User: The target is a DUF4188 domain-containing protein, from a family of unknown function; the sequence may be one domain of it. Here are the two chains I'm starting from.
Target: MSDVVLRGRMTAEADGDVVVFLIGMRINRFRAVRAWLPVFRAMPRMLRELAAEPAHGLLAHRLLLSGPREFAVIQYWECADKLLSYASAGDAEHRPAWAAFNRRARAADGAVGVWHETYVVPAGSREAIYIDMPRYGLAAAYPAVPVRSGRDRAAQRLGAGAEA
Starting binder, 80 residues: MIVVLDDEDQMYAMLVINAAKMMLSGDFGDDDDDDDDDDRKFLLKVIVELFKNLPPENKKFVLRQLYEFLKNGGSPDSLF

Predicted structure:
């Protein structure tokens, strides 16, 4: 797993809204395997489904372990409509892993917790900087480009984004 | 501590490591009811099956992590 480092100060070139989706789980009672294992399995299944069909709208993700019992995914989506379409797609033959994730967590009687947060971020409300990094985060979802002159501070980048 | 996971195999490997550590230390989290030996036996069976399904590199990583855990006392309390 080698990544090409992009030397210098880079940012991400995204013209419209950016959609960030955070989703996670916490194993509250490890002994309750029958309750939490199906919820756990739904998370990598979700990522496989999204990777198999880019038209779903997932642009990039990062899978995280946060402590011994917490797993989370940071996801960058093309637009909110595509995220919501994936989340609500539920014919009886092809339920997305997201729907199973939530349903199974509700059935788990507290043995596993789940959460998610969705942010629709307009250009004027975001900034990103990557120094000597490979394509990463927002710059993995959108083209990585050098920071422009006059945009050296976070306040300048936030103000400039409002006009894009 | 936050750890970035590269793929599904690492996600399962970390699950196996963390569940095995919980088994060895007896620390099952927020659950007050800890007298069900059948649940512990089932958890162990699941841990073993998940381990068996890992790629060889991930199996080696899991074994190394568990070895280091046991070498350092194998308990959050480090009794005695």
């Amino acid at each position: 797993m080698s990544d090409v480092v992009l030397r210098g100060r880079m940012t991400a070139e995204a013209d419209g809204d950016v959609v960030v989706f955070l989703i996670g789980m916490r194993i509250n009672r490890f002994r309750a395997v029958r309750a939490w294992l199906p919820v756990f399995r739904a998370m990598p299944r979700m990522l496989r489904e999204l990777a198999a069909e880019p038209a779903h709208g997932l642009l990039a993700h990062r899978l995280l372990l946060s402590g011994p019992r917490e797993f989370a995914v940071i996801q960058y989506w093309e637009c909110a409509d595509k995220l919501l379409s994936y989340a609500s797609a539920g014919d009886a033959e092809h339920r997305p892993a997201w729907a199973a994730f939530n349903r199974r967590a509700r059935a788990a009687d507290g043995a596993v917790g789940v959460w998610h947060e969705t942010y629709v971020v307009p250009a004027g409300s975001r900034e990103a900087i990557y120094i000597d990094m490979p394509r990463y985060g927002l710059a993995a979802a959108y083209p990585a480009v050098p920071v422009r002159s006059g945009r050296d501070r976070a306040a300048q980048r936030l103000g400039a984004g409002a006009e894009a | 501590m936050i750890v970035v996971l590269d793929d599904e195999d690492q996600m399962y490997a970390m699950l196996v490591i963390n569940a095995a550590k919980m088994m060895l230390s007896g620390d099952f989290g927020d659950d007050d009811d800890d007298d069900d030996d059948d649940d512990r036996k089932f958890l162990l069976k699941v841990i073993v099956e998940l381990f068996k399904n890992l790629p060889p590199e991930n199996k080696k990583f899991v074994l190394r992590q568990l070895y280091e855990f046991l070498k350092n006392g194998g308990s959050p309390d480090s009794l005695f």
Which part of the target does the binder cover?

Advisor: It covers a greasy patch edged with positive charge. Target helix residues Val33, Trp36, Leu37, Phe40, Met43 and Pro44 lie beside a strand running through Leu63, Leu64 and Leu65, with Phe71 close by. Arginines, including Arg26, Arg31, Arg48 and Arg62, surround them. The binder's first loop runs along that strand, its first helix crosses the patch, and its second helix reaches Val33. The structures, and every verdict on binding, are computed from a structure prediction model's scoring of the interface; none is measured. A change is carried forward only if it is predicted to improve on the parent sequence.

User: Take p.Val4Leu + p.Leu43Ser first. What do the old residues touch?

Advisor: In the first loop, Val4 touches the target's Arg62 and Leu64. Leu43, in the second helix, rests against Val33. The variant is predicted to weaken binding, so the parent sequence stays. Leu4 swaps Arg62 for Tyr136, while Ser43 still meets Val33 and hydrogen-bonds to the backbone of Arg31. A polar serine is probably a poorer partner for Val33, though the two changes aren't separated.

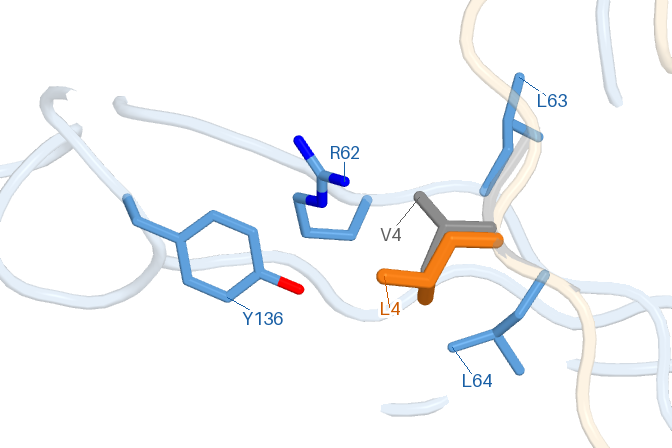
Close-up of p.Val4Leu near the target's Arg62, Leu64 and Tyr136, with the old side chain gray, the new one orange and target residues blue. Dashes in these pictures mark polar contacts in a single prediction; the text follows the consensus of the predictions, so the two can differ.

User: And p.Met11Ala + p.Ala19Lys, both in the first helix?

Advisor: Met11 reaches into the middle of the patch, touching Phe40, Met43, Pro44, Leu63 and Phe71. Ala19 sits against Phe30. With both changed, the modelled interface deteriorates sharply, and the parent sequence is kept. The model no longer settles on a placement for the binder, so no new contacts can be read. Losing Met11's bulk and bringing a charge to Phe30 could each contribute.

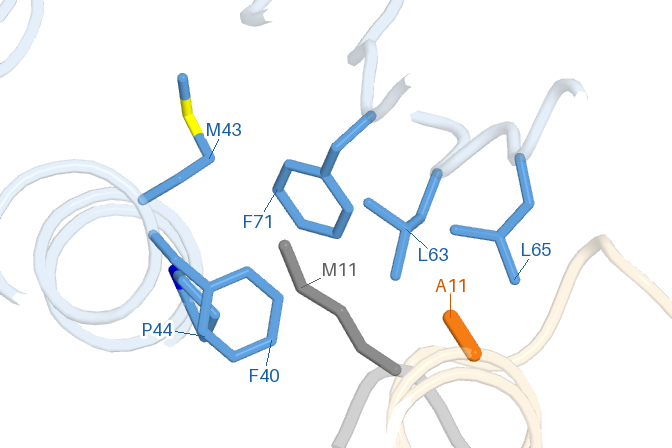
Close-up of p.Met11Ala, with the target's Phe40, Met43, Pro44, Leu63 and Phe71.

User: What about p.Leu15Phe + p.Asp30Gln?

Advisor: Leu15, in the first helix, touches the target's Trp36, Phe40 and Phe71. Asp30, in the loop between the helices, forms a salt bridge with Arg26 and pairs backbone to backbone with Asn28. This variant, too, is predicted to bind less well than the parent sequence, which remains in place. Phe15 keeps its neighbours and adds Phe30, but Gln30 has no lasting contact. The lost negative charge near Arg26 is a plausible part of the cost.

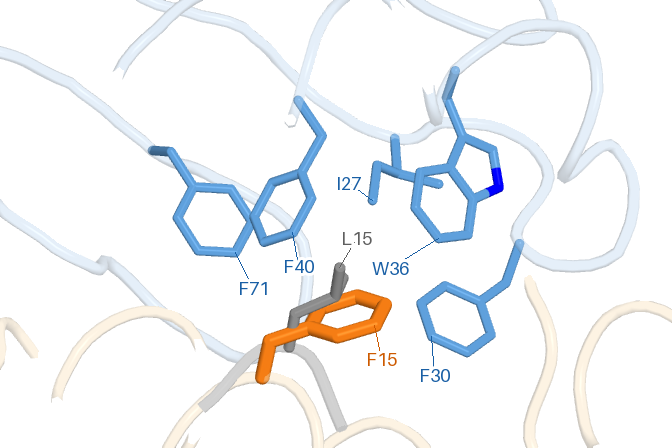
Close-up of p.Leu15Phe among the target's Phe30, Trp36, Phe40 and Phe71.

User: Now the first loop: p.Met1Phe + p.Leu5His.

Advisor: Met1 only grazes Leu65, Ser66 and Gly67. Leu5 does much more: its backbone pairs with that of Leu63, and its side chain touches Leu63, Leu64, Leu65 and Phe71. The modelled interface deteriorates, and the parent sequence holds. Neither new residue keeps a steady contact, and neighbouring Val3 loses its backbone pairing with Leu65. Histidine is more polar than leucine, which probably suits this greasy strand less.

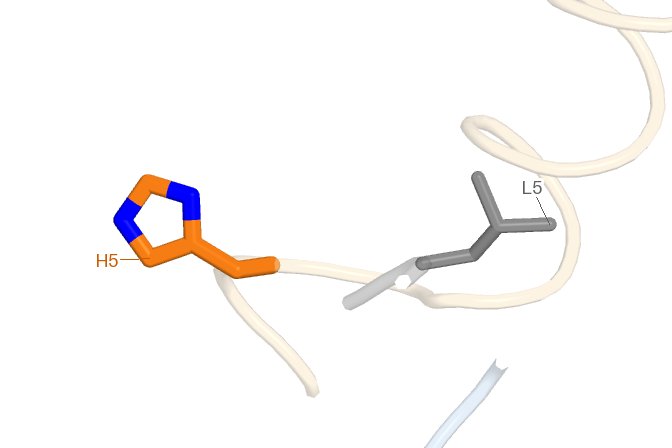
Close-up of p.Leu5His, with the old binder laid onto the new pose and no target residue near enough to be drawn.

User: Does p.Met1Gln + p.Tyr12Glu do anything?

Advisor: Met1 is the same marginal contact as before, and Tyr12, in the first helix, lies against the target's Phe40 and Pro44. Predicted binding is essentially unchanged, so the parent sequence stays. Gln1 pairs through its backbone with Gly67. Glu12 gives up Pro44 but gains a salt bridge with Arg48, while the binder's Glu8 loses its own to that arginine. Those gains and losses may roughly cancel.

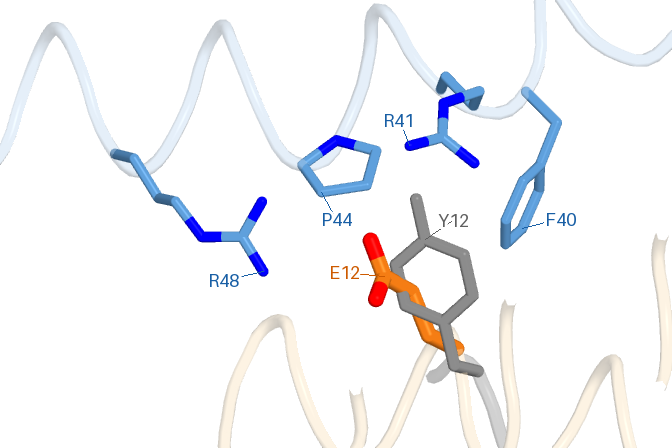
Close-up of p.Tyr12Glu beside the target's Phe40, Pro44 and Arg48.

User: Next, p.Asp7Met + p.Ala19Val, which adds greasy surface twice.

Advisor: Asp7, at the end of the first loop, comes only marginally near Leu63, and Ala19 sits against Phe30. The variant is predicted to weaken binding severely; the parent sequence is retained. Yet Met7 gains Leu47, His61, Leu63 and Val73, and Val19 still meets Phe30. Meanwhile, Val3 loses its backbone pairing with Leu65. The new contacts may come at the expense of that strand pairing.

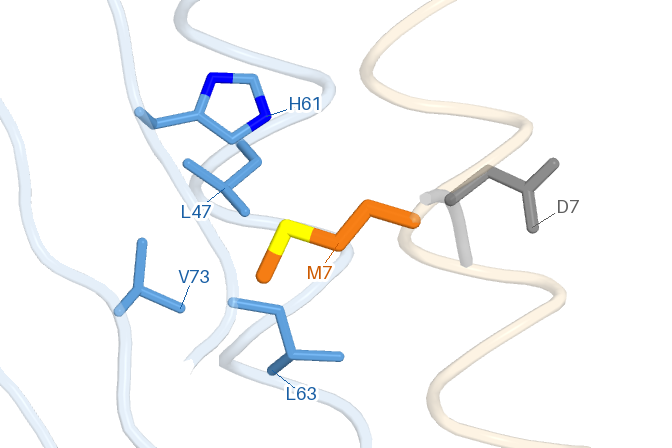
Close-up of p.Asp7Met with the target's Leu47, His61, Leu63 and Val73.

User: p.Leu5Val + p.Asp30Met is milder at position 5. Is it tolerated?

Advisor: Leu5 has the strand pairing and greasy contacts described earlier, and Asp30 its salt bridge with Arg26. The prediction is again weaker binding, with the parent sequence unchanged. Val5 holds no steady contact, and Met30 merely brushes Asn28 and Arg29. Asp27 of the binder picks up a salt bridge with Arg69, evidently not enough to compensate. Valine's shorter side chain may fill less of the space beside the strand.

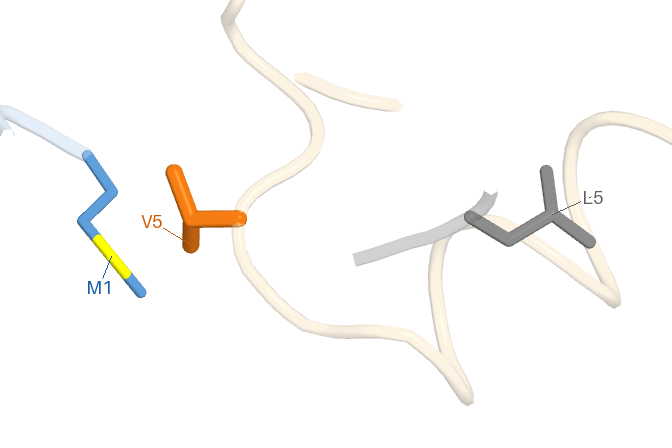
Close-up of p.Leu5Val, with the old binder laid onto the new pose and the target's Met1 drawn.

User: And p.Met11Ser + p.Asp36Lys?

Advisor: Met11 is the residue in the middle of the patch; Asp36, in the loop before the second helix, has no steady contact with the target. The modelled interface collapses, and the parent sequence stands. As with p.Met11Ala, no dependable placement emerges. Serine is small and polar, so it is likely a poor replacement among Phe40, Leu63 and Phe71, although Lys36 can't be excluded as a contributor.

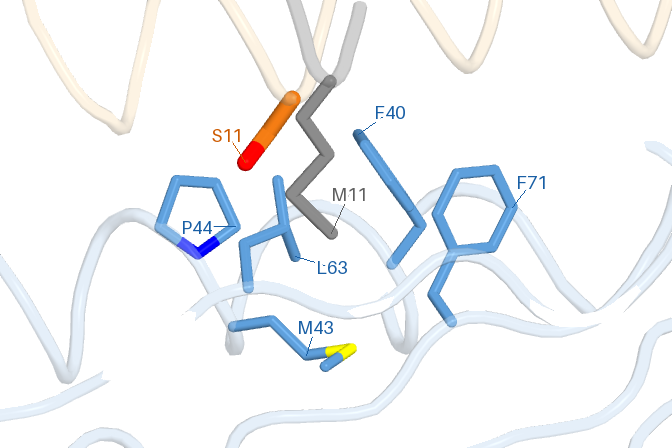
Close-up of p.Met11Ser with the target's Phe40, Met43, Pro44, Leu63 and Phe71.

User: Consider p.Val3Ile + p.Phe28Leu.

Advisor: Val3 pairs backbone to backbone with the target's Leu65 and also touches its side chain. Phe28, in the loop between the helices, pairs the same way with Phe30 and rests against Phe30 and Arg31. This variant is predicted to strengthen binding, and it becomes the parent sequence. Ile3 keeps both contacts with Leu65, while Leu28 shows no steady contact in this model. The contacts don't explain the gain, nor which change brings it.

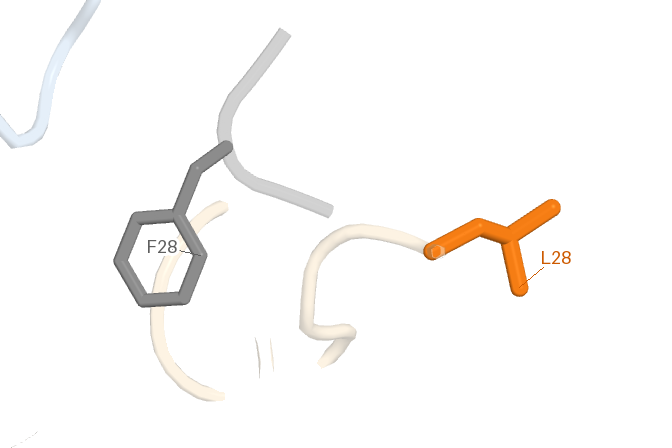
Close-up of p.Phe28Leu, with the old binder laid onto the new pose and no target residue near enough to be drawn.

User: On that new parent, what does p.Asp30Glu + p.Leu50Phe do?

Advisor: Asp30 has no lasting contact in the new parent's model, and Leu50, in the second helix, is only marginally near Leu37 and Arg41. The prediction barely moves, so the parent sequence is kept. Glu30 forms a salt bridge with Arg29, and Phe50 rests against Leu37. Keeping the negative charge at position 30 may be why this change is tolerated.

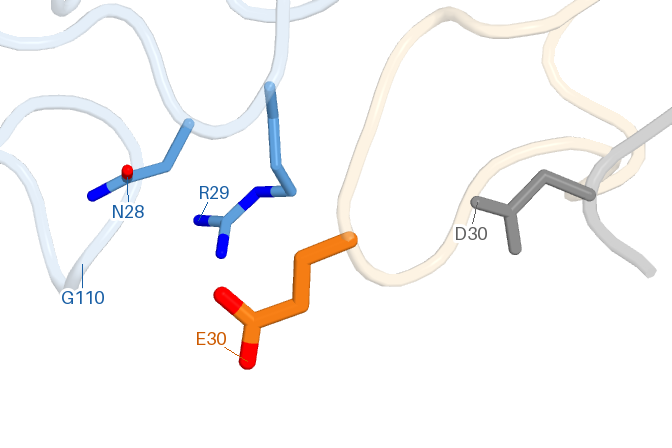
Close-up of p.Asp30Glu, with the old binder laid onto the new pose and the target's Asn28, Arg29 and Gly110.

User: p.Asp37Glu + p.Arg40Ile sits on the second helix. Does it matter?

Advisor: Asp37 has no steady contact, and Arg40 is only marginally near the target's Arg31. Predicted binding stays level, and so does the parent sequence. Glu37 still touches nothing lasting, and Ile40 remains just as marginal. Positions this loosely engaged probably have little to lose.

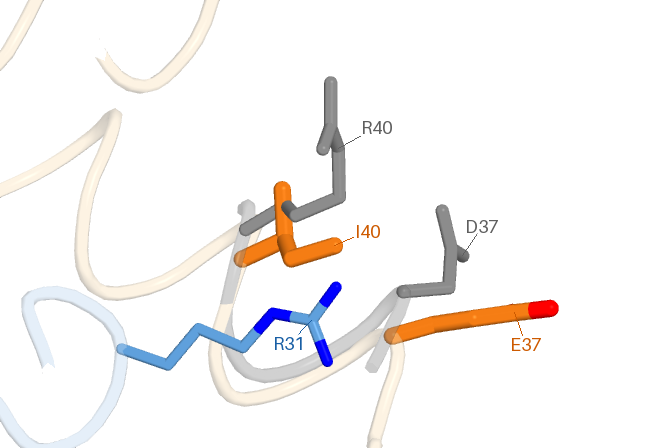
Close-up of p.Asp37Glu and p.Arg40Ile near the target's Arg31.

User: Back to the first helix with p.Met14Asn + p.Leu15Phe.

Advisor: Met14 rests against Leu65; Leu15 touches Trp36, Phe40 and Phe71. Binding is predicted to weaken greatly, leaving the parent sequence in place. Asn14 keeps Leu65 and hydrogen-bonds to the backbone of Gly67, and Phe15 gains Phe30 and Pro68 but loses Phe71. The whole binder shifts, however, and Ile3 loses its pairing with Leu65. That loss probably outweighs the local gains.

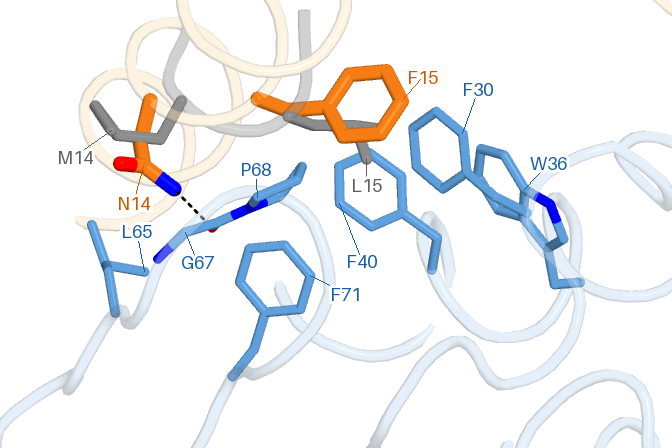
Close-up of p.Met14Asn and p.Leu15Phe with the target's Phe30, Trp36, Phe40, Leu65, Gly67 and Pro68.

User: Could a large aromatic replace Met11, as in p.Met11Phe + p.Met22Leu?

Advisor: Met11 has its five neighbours in the patch, and Met22, near the end of the first helix, touches Phe30. The modelled interface deteriorates badly, so the parent sequence remains. Phe11 nevertheless keeps all five neighbours, and Leu22 adds Arg69 to Phe30. Only Leu5's contact with Phe71 disappears. Phenylalanine's rigid ring may fit less well than flexible methionine, but the contacts alone don't account for so large a drop.

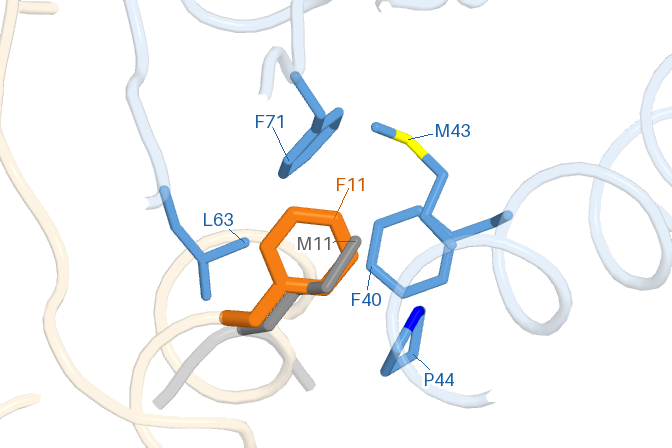
Close-up of p.Met11Phe with the target's Phe40, Met43, Pro44, Leu63 and Phe71.

User: What of p.Asn18His + p.Ala19Ile?

Advisor: Asn18's side chain hydrogen-bonds to the backbone of the target's Pro68 and rests against that residue. Ala19 touches Phe30. The pair is predicted to weaken binding, and the parent sequence carries on. His18 touches Leu65 and Pro68 without the hydrogen bond, while Ile19 adds Trp36. The missing hydrogen bond is a likely part of the cost.

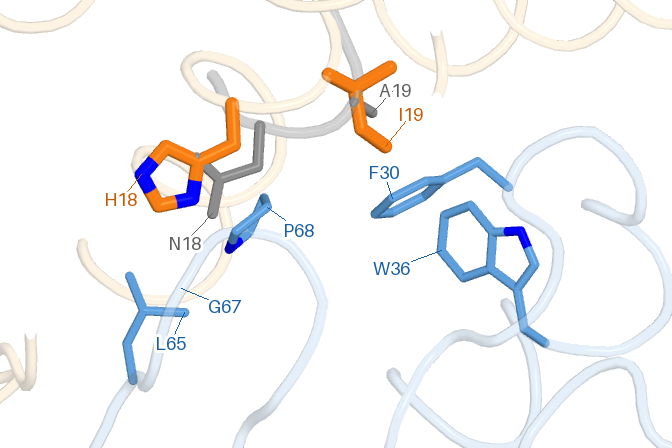
Close-up of p.Asn18His and p.Ala19Ile with the target's Phe30, Trp36, Leu65 and Pro68.

User: And reshaping the second helix with p.Phe42Leu + p.Leu43Ile?

Advisor: Phe42 lies against Val33 and Arg34, Leu43 against Phe30 and Val33. Here the modelled interface deteriorates, and the parent sequence is unchanged. Leu42 keeps only Arg34, and Ile43 keeps only Val33. Both replacements are still greasy, so the reduced coverage of Val33 and Phe30 is the likelier problem.

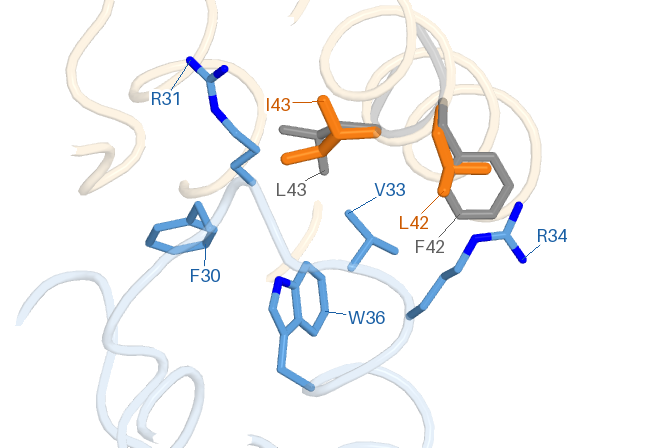
Close-up of p.Phe42Leu and p.Leu43Ile with the target's Phe30, Val33 and Arg34.

User: Now p.Val4Glu + p.Met22Ala: one side chain gains charge, the other shrinks.

Advisor: Val4 touches Arg62 and Leu64; Met22 touches Phe30. The variant is predicted to strengthen binding and becomes the parent sequence. Glu4 keeps both neighbours and adds a salt bridge with Arg62, while the smaller Ala22 still meets Phe30. The opposite charges at Arg62 probably help, but the share due to Ala22 is unknown.

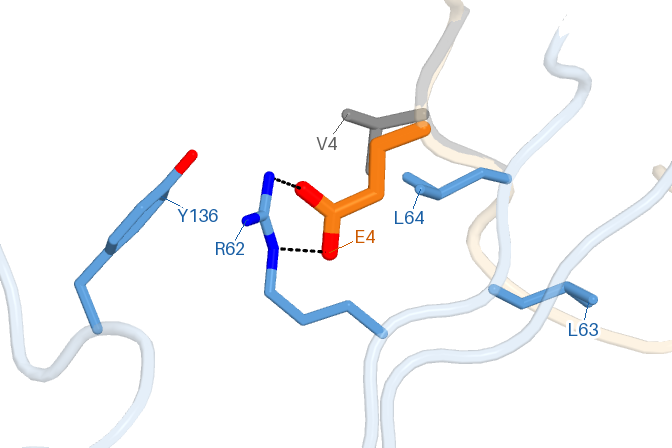
Close-up of p.Val4Glu with the target's Arg62 and Leu64.

User: With those in place, what about p.Glu8Ile + p.Leu15Gln?

Advisor: Glu8, early in the first helix, touches Pro44 and forms a salt bridge with Arg48. Leu15 covers Trp36, Phe40 and Phe71. Predicted binding falls steeply, and the parent sequence is retained. Ile8 still touches Pro44 and Arg48 but cannot form the salt bridge; Gln15 loses Trp36. Each change puts the wrong polarity in its place, which likely hurts.

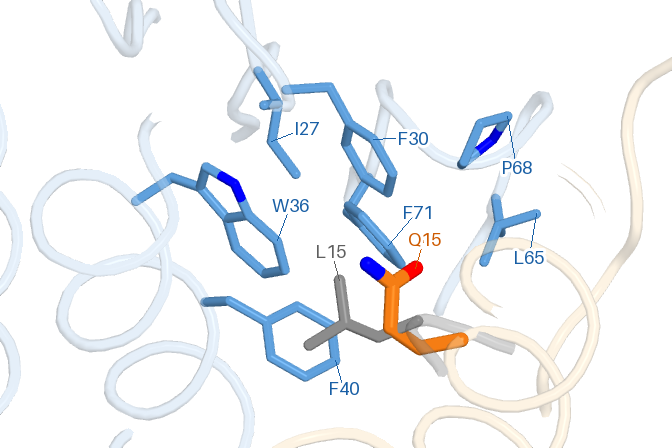
Close-up of p.Leu15Gln with the target's Trp36, Phe40 and Phe71.

User: Which sequence comes out best overall?

Advisor: The one carrying p.Val3Ile + p.Val4Glu + p.Met22Ala + p.Phe28Leu. It is predicted to bind far better than the starting design. In its final model, Leu28 does pair with Phe30's backbone, and Asp27 forms a salt bridge with Arg69.
Best design: MIIELDDEDQMYAMLVINAAKAMLSGDLGDDDDDDDDDDRKFLLKVIVELFKNLPPENKKFVLRQLYEFLKNGGSPDSLF

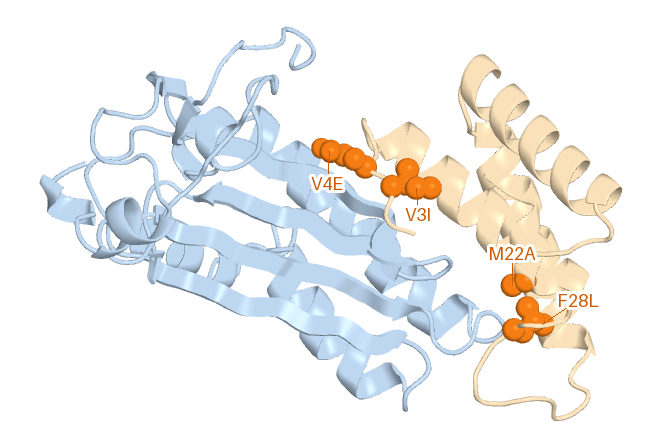
The whole final complex, target pale blue and binder pale orange, with the side chains that differ from the start as orange spheres.

User: So what does this target want from a binder?

Advisor: The predictions favor a greasy core with acids at its edge. Met11 looks central: alanine, serine and phenylalanine all go with large predicted losses, each alongside another change. Leu15 also looks best left as leucine, since phenylalanine and glutamine both appear only in weakened variants. In the first loop, the predictions favor leucine at position 5 and an intact backbone pairing between position 3 and the target's Leu65.

Near the arginines, acids suit: Glu4 by Arg62 and Glu8 by Arg48. At position 30, the acids aspartate and glutamate hold up, while glutamine and methionine occur in weaker variants. Asn18 is worth keeping for its hydrogen bond to Pro68, and Phe42 and Leu43 for covering Val33. Position 19 seems to prefer small alanine, as lysine, valine and isoleucine all accompany losses. Position 12 accepts tyrosine or glutamate.

What to avoid is polar residues in the core, extra bulk that may disturb the strand pairing, and loss of the acids facing arginines. Because the changes come in pairs, these remain leanings, not proven single-residue effects.